An acidic surface with exposed strand edges and patches of nonpolar side chains poses a mixed chemical problem: a binder must accommodate charge, backbone hydrogen bonding and packing at once. Here that surface belongs to a DUF2750 domain-containing protein from Alteromonadaceae, and the binder is an 87-residue miniprotein.

Target: MTQTFSDLIAMDAEQRAEYTFTALLSQGQLWGLTQKAVWAMLSAEGDACTPLFPDQQTAQHWSDVHFPGAKARAISLDELQNTLFSQWQPDEVMLMLFPVVREEDAIVVKIDEMQQAIAEEQAR

Starting binder: MSQEELRSLVRRLLRRGEFREFTLNGYLRVHVVIDETGKIVLLQRFRRDLRTGRWRPLALRRRKRIEPDPFFLTEDGERIPYDEFAR

Computed backbone of the complex, before any changes:
Amino acid sequence: MTQTFSDLIAMDAEQRAEYTFTALLSQGQLWGLTQKAVWAMLSAEGDACTPLFPDQQTAQHWSDVHFPGAKARAISLDELQNTLFSQWQPDEVMLMLFPVVREEDAIVVKIDEMQQAIAEEQAR
Amino acid sequence: MSQEELRSLVRRLLRRGEFREFTLNGYLRVHVVIDETGKIVLLQRFRRDLRTGRWRPLALRRRKRIEPDPFFLTEDGERIPYDEFAR
Repeated sequence: MTQTFSDLIAMDAEQRAEYTFTALLSQGQLWGLTQKAVWAMLSAEGDACTPLFPDQQTAQHWSDVHFPGAKARAISLDELQNTLFSQWQPDEVMLMLFPVVREEDAIVVKIDEMQQAIAEEQAR
Repeated sequence: MSQEELRSLVRRLLRRGEFREFTLNGYLRVHVVIDETGKIVLLQRFRRDLRTGRWRPLALRRRKRIEPDPFFLTEDGERIPYDEFAR
């Protein structure tokens, strides 16, 4: 079941985080932000975070406000688990799940915890 | 945050009435930490394991304020401020 861009943006932070996790598992991918092949980051209360989104449109819409010049880039589940988590973990990068322009807060999760959550769902 | 760290935090906040538990449906349960203004600052989700009937924790969701400090992170772990990045 597919929801519209407006429906997605209107969800609260907990709904957006859950939707994004579900999208990762059901669609096999998420969307991050890059510029010249380098990943966009920002801090949340002192923690380095990379924003991740359920689709291209939600990623690019946020990027156009907060990271002008960056582009939404699809990340497969395989690439996320086998390359990016390993690349980001030494720098203690957290995953910021589906921020929206209208809110100044976002839901973040640790990579270790996300890896465990994915493994739990795949074993089902 | 480890399960023990979460429990320690909850015990401190319970003395101030800031902890809440919600069961959302037969498969999802959440523990939340709420600050004095009612804002959720921590969320621990649990999913029911249908085989054992036990509640298993999912990734701890932390609500945090976004800071105005965009940067890029290279493969080598170098942080490059957004304003310094060429283009």

Every structure and every change in binding described here is computed, not measured. Each variant is built on the running best and compared with it, and replacements are always in the binder.

## Variant 1

What does D49->E/R61->P/E75->P do?

Prediction: It is expected to hurt, and its placement is uncertain. Binder R61, in strand 5, had packed against target A17 and I107 and paired with E18. Proline lacks both its charge and a backbone NH, so it may disturb the strand, though the other replacements could contribute.

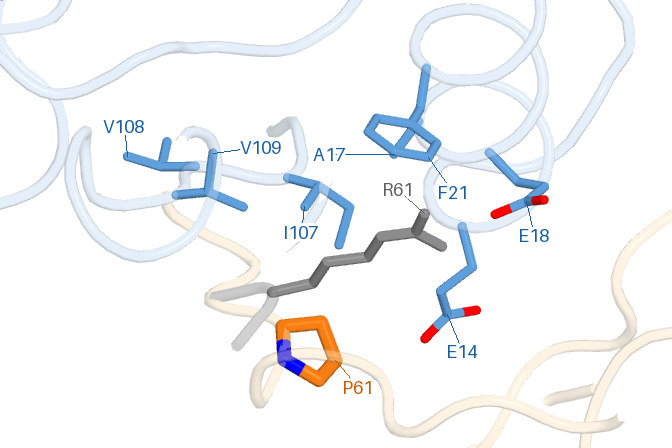
R61->P near target A17, E18 and I107, with the old side chain gray, the new one orange and target residues blue. Dashes in these pictures mark polar contacts in a single prediction; the text goes by what most predictions agree on, which may be fewer bonds.

## Variant 2

How does R45->K/E67->S/F72->Y fare?

Prediction: The modelled interface deteriorates sharply, leaving no reliable pose. Binder R45 had paired with target E18, E67 had hydrogen-bonded to the E45 and G46 backbone, and F72 had rested against V38, A40 and F67. Serine may be too short, or tyrosine's hydroxyl too polar.

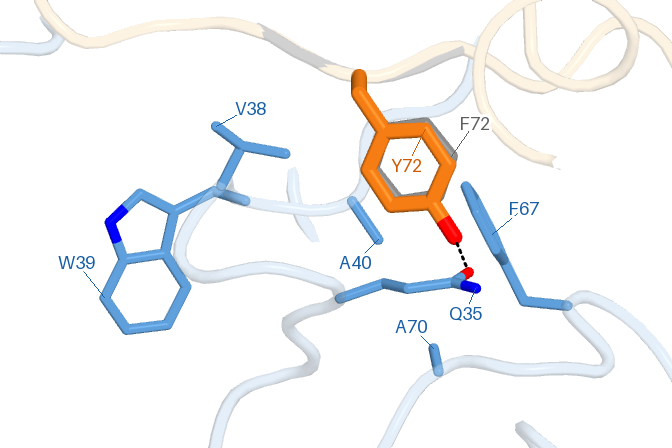
F72->Y beside target V38, A40 and F67.

## Variant 3

What follows from R62->Y/F85->N?

Prediction: The variant underperforms in silico and cannot be placed confidently. Binder R62 had formed a salt bridge with target E113, while loop residue F85 lay against Q35, K36 and V38. Losing either the charge or the ring could matter.

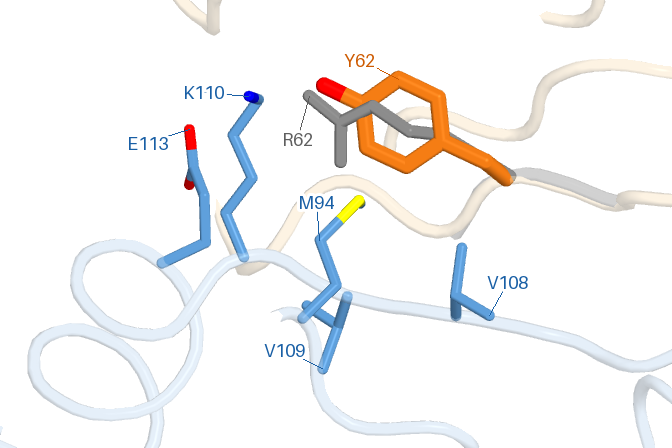
R62->Y near target M94, K110 and E113.

## Variant 4

What about R65->I/F85->Y?

Prediction: This pair is expected to reduce affinity greatly, with the binding geometry unresolved. Isoleucine cannot reproduce the salt bridge from binder R65 to target E104, and tyrosine adds a hydroxyl near target V38. Their effects cannot be separated.

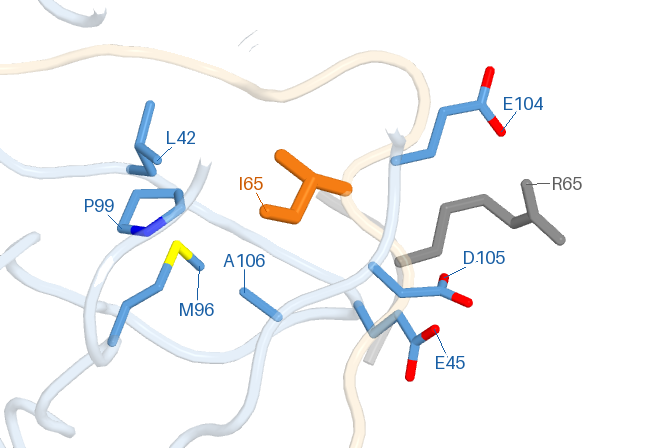
R65->I near target E45 and E104.

## Variant 5

Does R47->K/A59->M change anything?

Prediction: The modelled interface rates about the same. Binder M59 extends alanine's contacts with target V109 and E113 to F21, M114 and A117, while binder position 47 switches from target E121 to E120. The extra packing brings no net gain, so the starting design remains the running best.

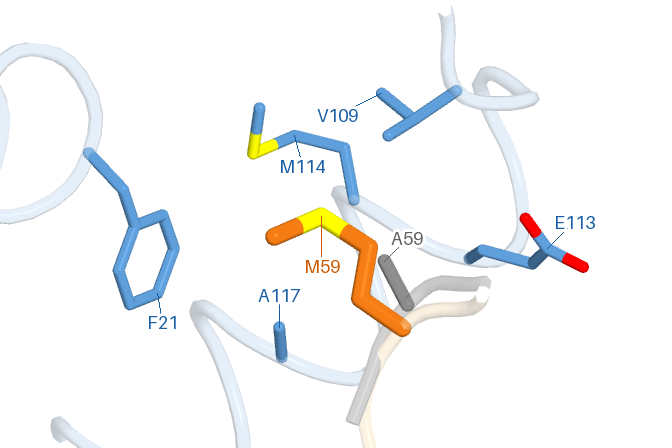
A59->M among target F21, V109, M114 and A117.

## Variant 6

What is the effect of L43->A/R63->E?

Prediction: It is expected to hurt badly, and no dependable pose emerges. Binder L43 had only grazed target E14, but R63 had lain along I107 and paired with D105. Repulsion between the new glutamate and that aspartate is a plausible cause.

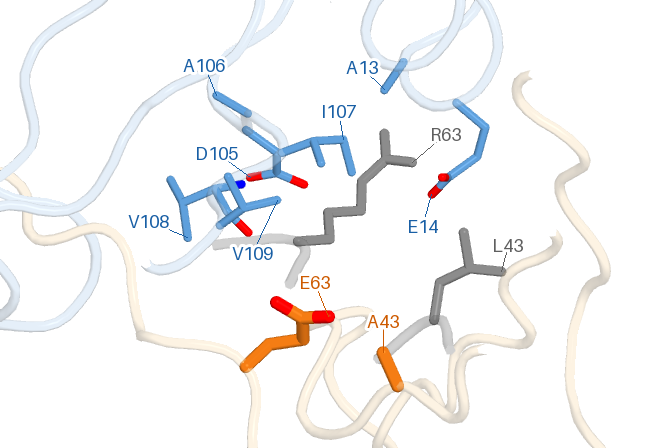
L43->A/R63->E overlaid on the earlier pose, near target E14, D105 and I107.

## Variant 7

How does R62->E/P70->R compare?

Prediction: It outperforms in silico and becomes the running best. Binder E62 keeps the backbone pairing with target V108 and removes a positive charge beside K110, at the cost of the E113 salt bridge. In a binder loop, R70 retains proline's contact with target F67, reaches L42 and hydrogen-bonds to H66. Either replacement could account for the gain.

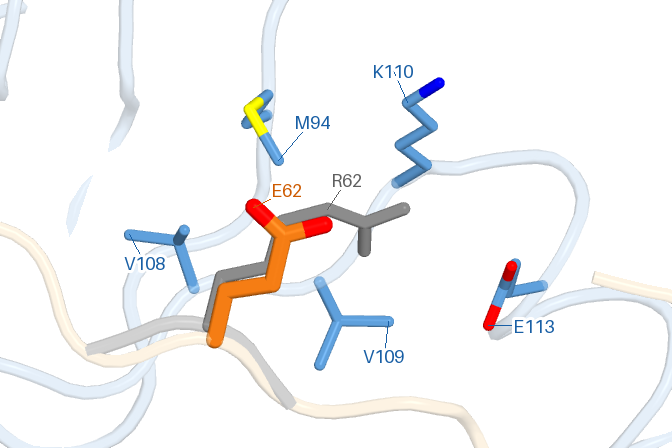
R62->E beside target V108, K110 and E113.

## Variant 8

What happens with R51->W/I66->F/E75->D?

Prediction: The variant underperforms severely in silico, without a trustworthy pose. Binder R51 had no steady partner and E75 lay against target Q87, whereas I66 nestled among L42, M96 and A106. A rigid phenyl ring may crowd that hollow.

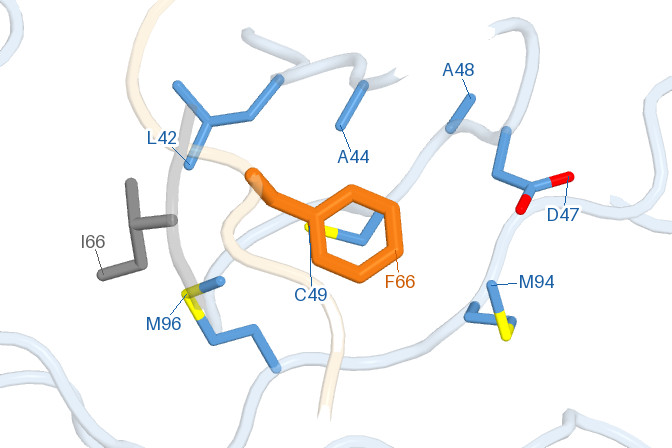
I66->F near target L42, A48 and M96.

## Variant 9

And L24->I/R45->K?

Prediction: A large drop in affinity is expected, and the placement is doubtful. Neither binder strand residue touches the target steadily in the running best, so the contacts offer no explanation.

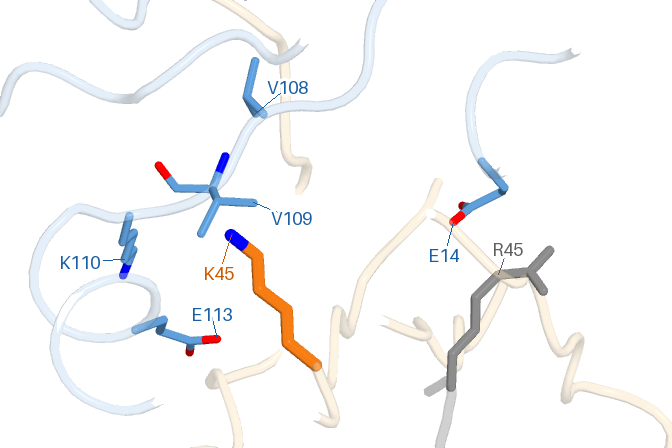
R45->K overlaid on the earlier pose, with target E14, V109 and E113.

## Variant 10

Where does R63->K/R70->A/F85->Y lead?

Prediction: The modelled interface deteriorates greatly and has no settled arrangement. Alanine removes the side chain through which binder R70 engaged target L42, H66 and F67. Lysine may also fit differently along target D105 and I107, and tyrosine against V38.

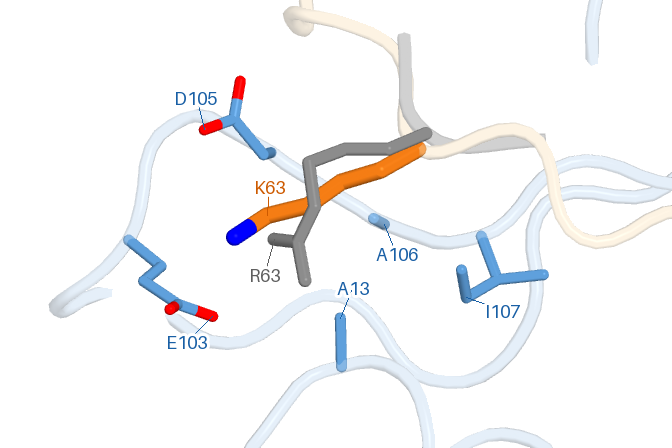
R63->K near target D105 and I107.

## Variant 11

What comes of K64->E/F85->Y?

Prediction: It is expected to hurt substantially, again with an unreliable pose. Binder K64 had paired with target D47 and lain against E45, so glutamate would probably be repelled. F85->Y has now appeared repeatedly in large losses, but never alone.

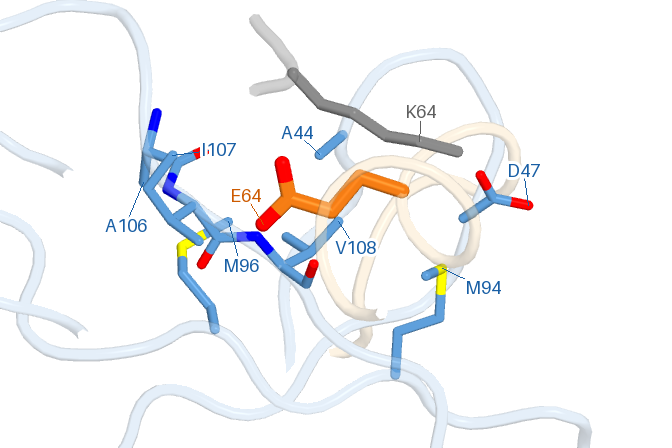
K64->E overlaid on the earlier pose, near target A44, D47 and V108.

## Variant 12

How does R61->L/A86->P perform?

Prediction: It is expected to enhance affinity, and both replacements carry forward. Binder L61 gives up the salt bridge with target E18 but stays against I107 and V109, which suit a hydrocarbon side chain. Unlike proline, leucine preserves the strand's backbone NH. Binder P86 only brushes target Q35 and K36, though it might stiffen its loop.

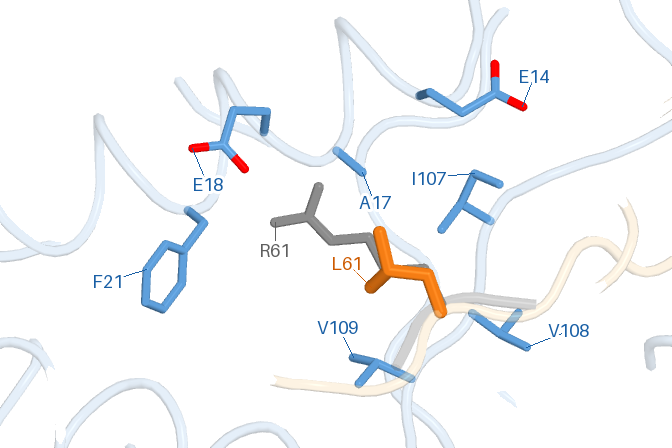
R61->L near target E18, I107 and V109.

## Variant 13

What does R45->K/A59->L/E75->P bring?

Prediction: The modelled interface improves, making this the running best. Binder L59 reaches beyond target E113 to V109 and A117, K45 pairs with E18 as arginine did in the preceding best, and P75 loosens contact with Q87. Added packing may help, although the methionine variant shows that it guarantees nothing. R45->K and E75->P both occurred in earlier losses, so neither is always prohibitive.

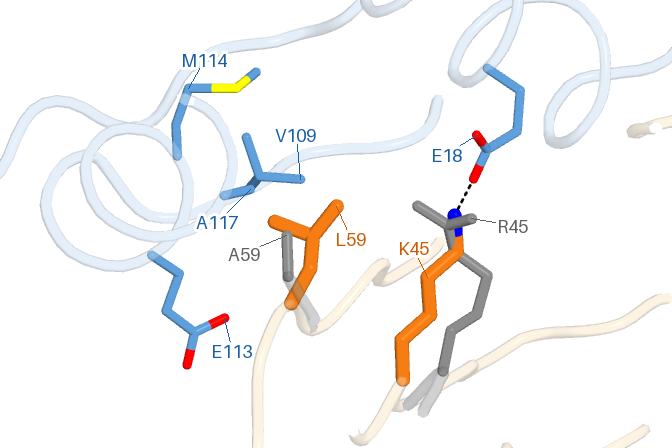
A59->L/R45->K with target E18, V109, E113 and A117.

## Variant 14

What is the result of R7->L/P57->D?

Prediction: It is expected to reduce affinity. Binder helix residue 7 loses its contact with target Q15, and strand residue 57 loses a backbone hydrogen bond to Q116. The new aspartate also brings negative charge near target E120, which may be unfavorable.

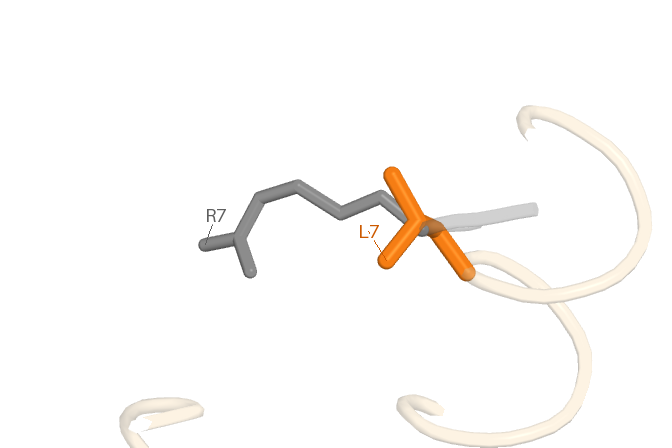
R7->L with the old binder overlaid on the new pose and no target residue close enough to draw.

## Variant 15

How does K45->R/L59->F/R70->Q turn out?

Prediction: It underperforms in silico. Binder R45 keeps the bridge to target E18, and F59 adds contact with F21. Binder Q70 still bonds to the target H66 backbone but no longer packs against L42. That loss, or the ring's bulk, may outweigh the new contact.

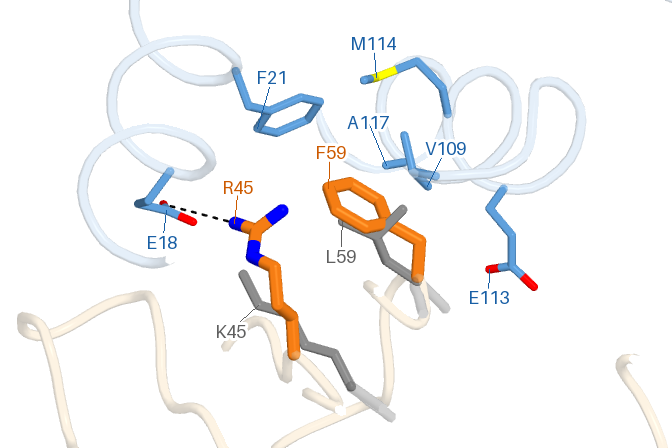
K45->R/L59->F near target E18, F21 and V109.

## Variant 16

What does K39->R/L58->G/L60->V do?

Prediction: It is expected to help, and all three replacements are kept. Binder R39 turns a glancing contact with target D105 into a salt bridge, and V60 trades a backbone hydrogen bond for packing against E113. Binder G58 gives up contact with target Q116, A117 and E120, but its flexibility may let the loop resettle: binder R54 and R56 gain bridges to target E120 and E121, while K45 loses E18.

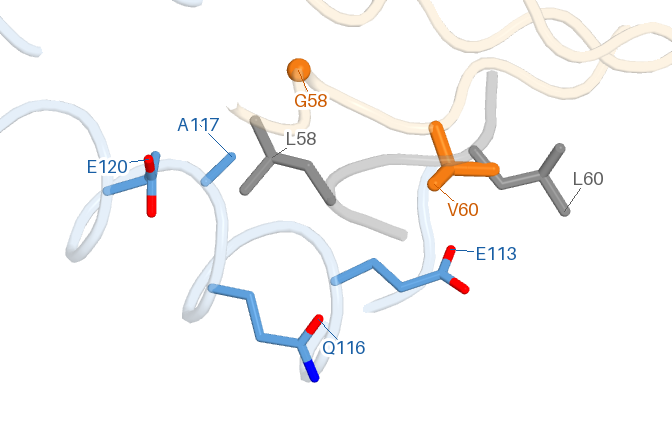
L58->G/L60->V beside target E113, Q116, A117 and E120.

## What the target wants

Variant 16 is the best overall, with a confidently modelled interface and predicted binding far better than the start's.

Final binder: MSQEELRSLVRRLLRRGEFREFTLNGYLRVHVVIDETGRIVLLQKFRRDLRTGRWRPGLVLERKRIEPDRFFLTPDGERIPYDEFPR

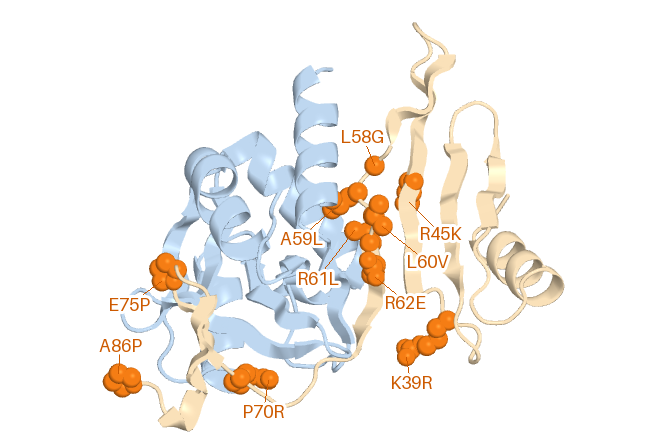
The final complex, with the target pale blue, the binder pale orange and side chains that differ from the start as orange spheres.

The predictions favor an extended binder segment whose backbone pairs with the target: binder 62, 64 and 66 with target V108, A106 and E104, and binder 65, 67, 71 and 73 with target E45, S43, M41 and W39.

They favor positive side chains at binder 39 and 63 for target D105, at 64 for D47, and at 54 and 56 for E120 and E121. Arginine also suits binder 70, beside target H66 and F67. Positive charge is not needed everywhere, since the best design has glutamate at binder 62.

For packing, the favored binder residues are aliphatic L59, L61 and I66, against target V109, I107 and M96 respectively, and aromatic F71, F72, Y82 and F85, over the surface that includes target V38, M41 and F67.

The predictions discourage acids at binder 57, 63 and 64, proline at 61, phenylalanine at 59 or 66, shorter side chains at 70, and tyrosine at 72 or 85. Every replacement was tried in combination, so these preferences remain inferences.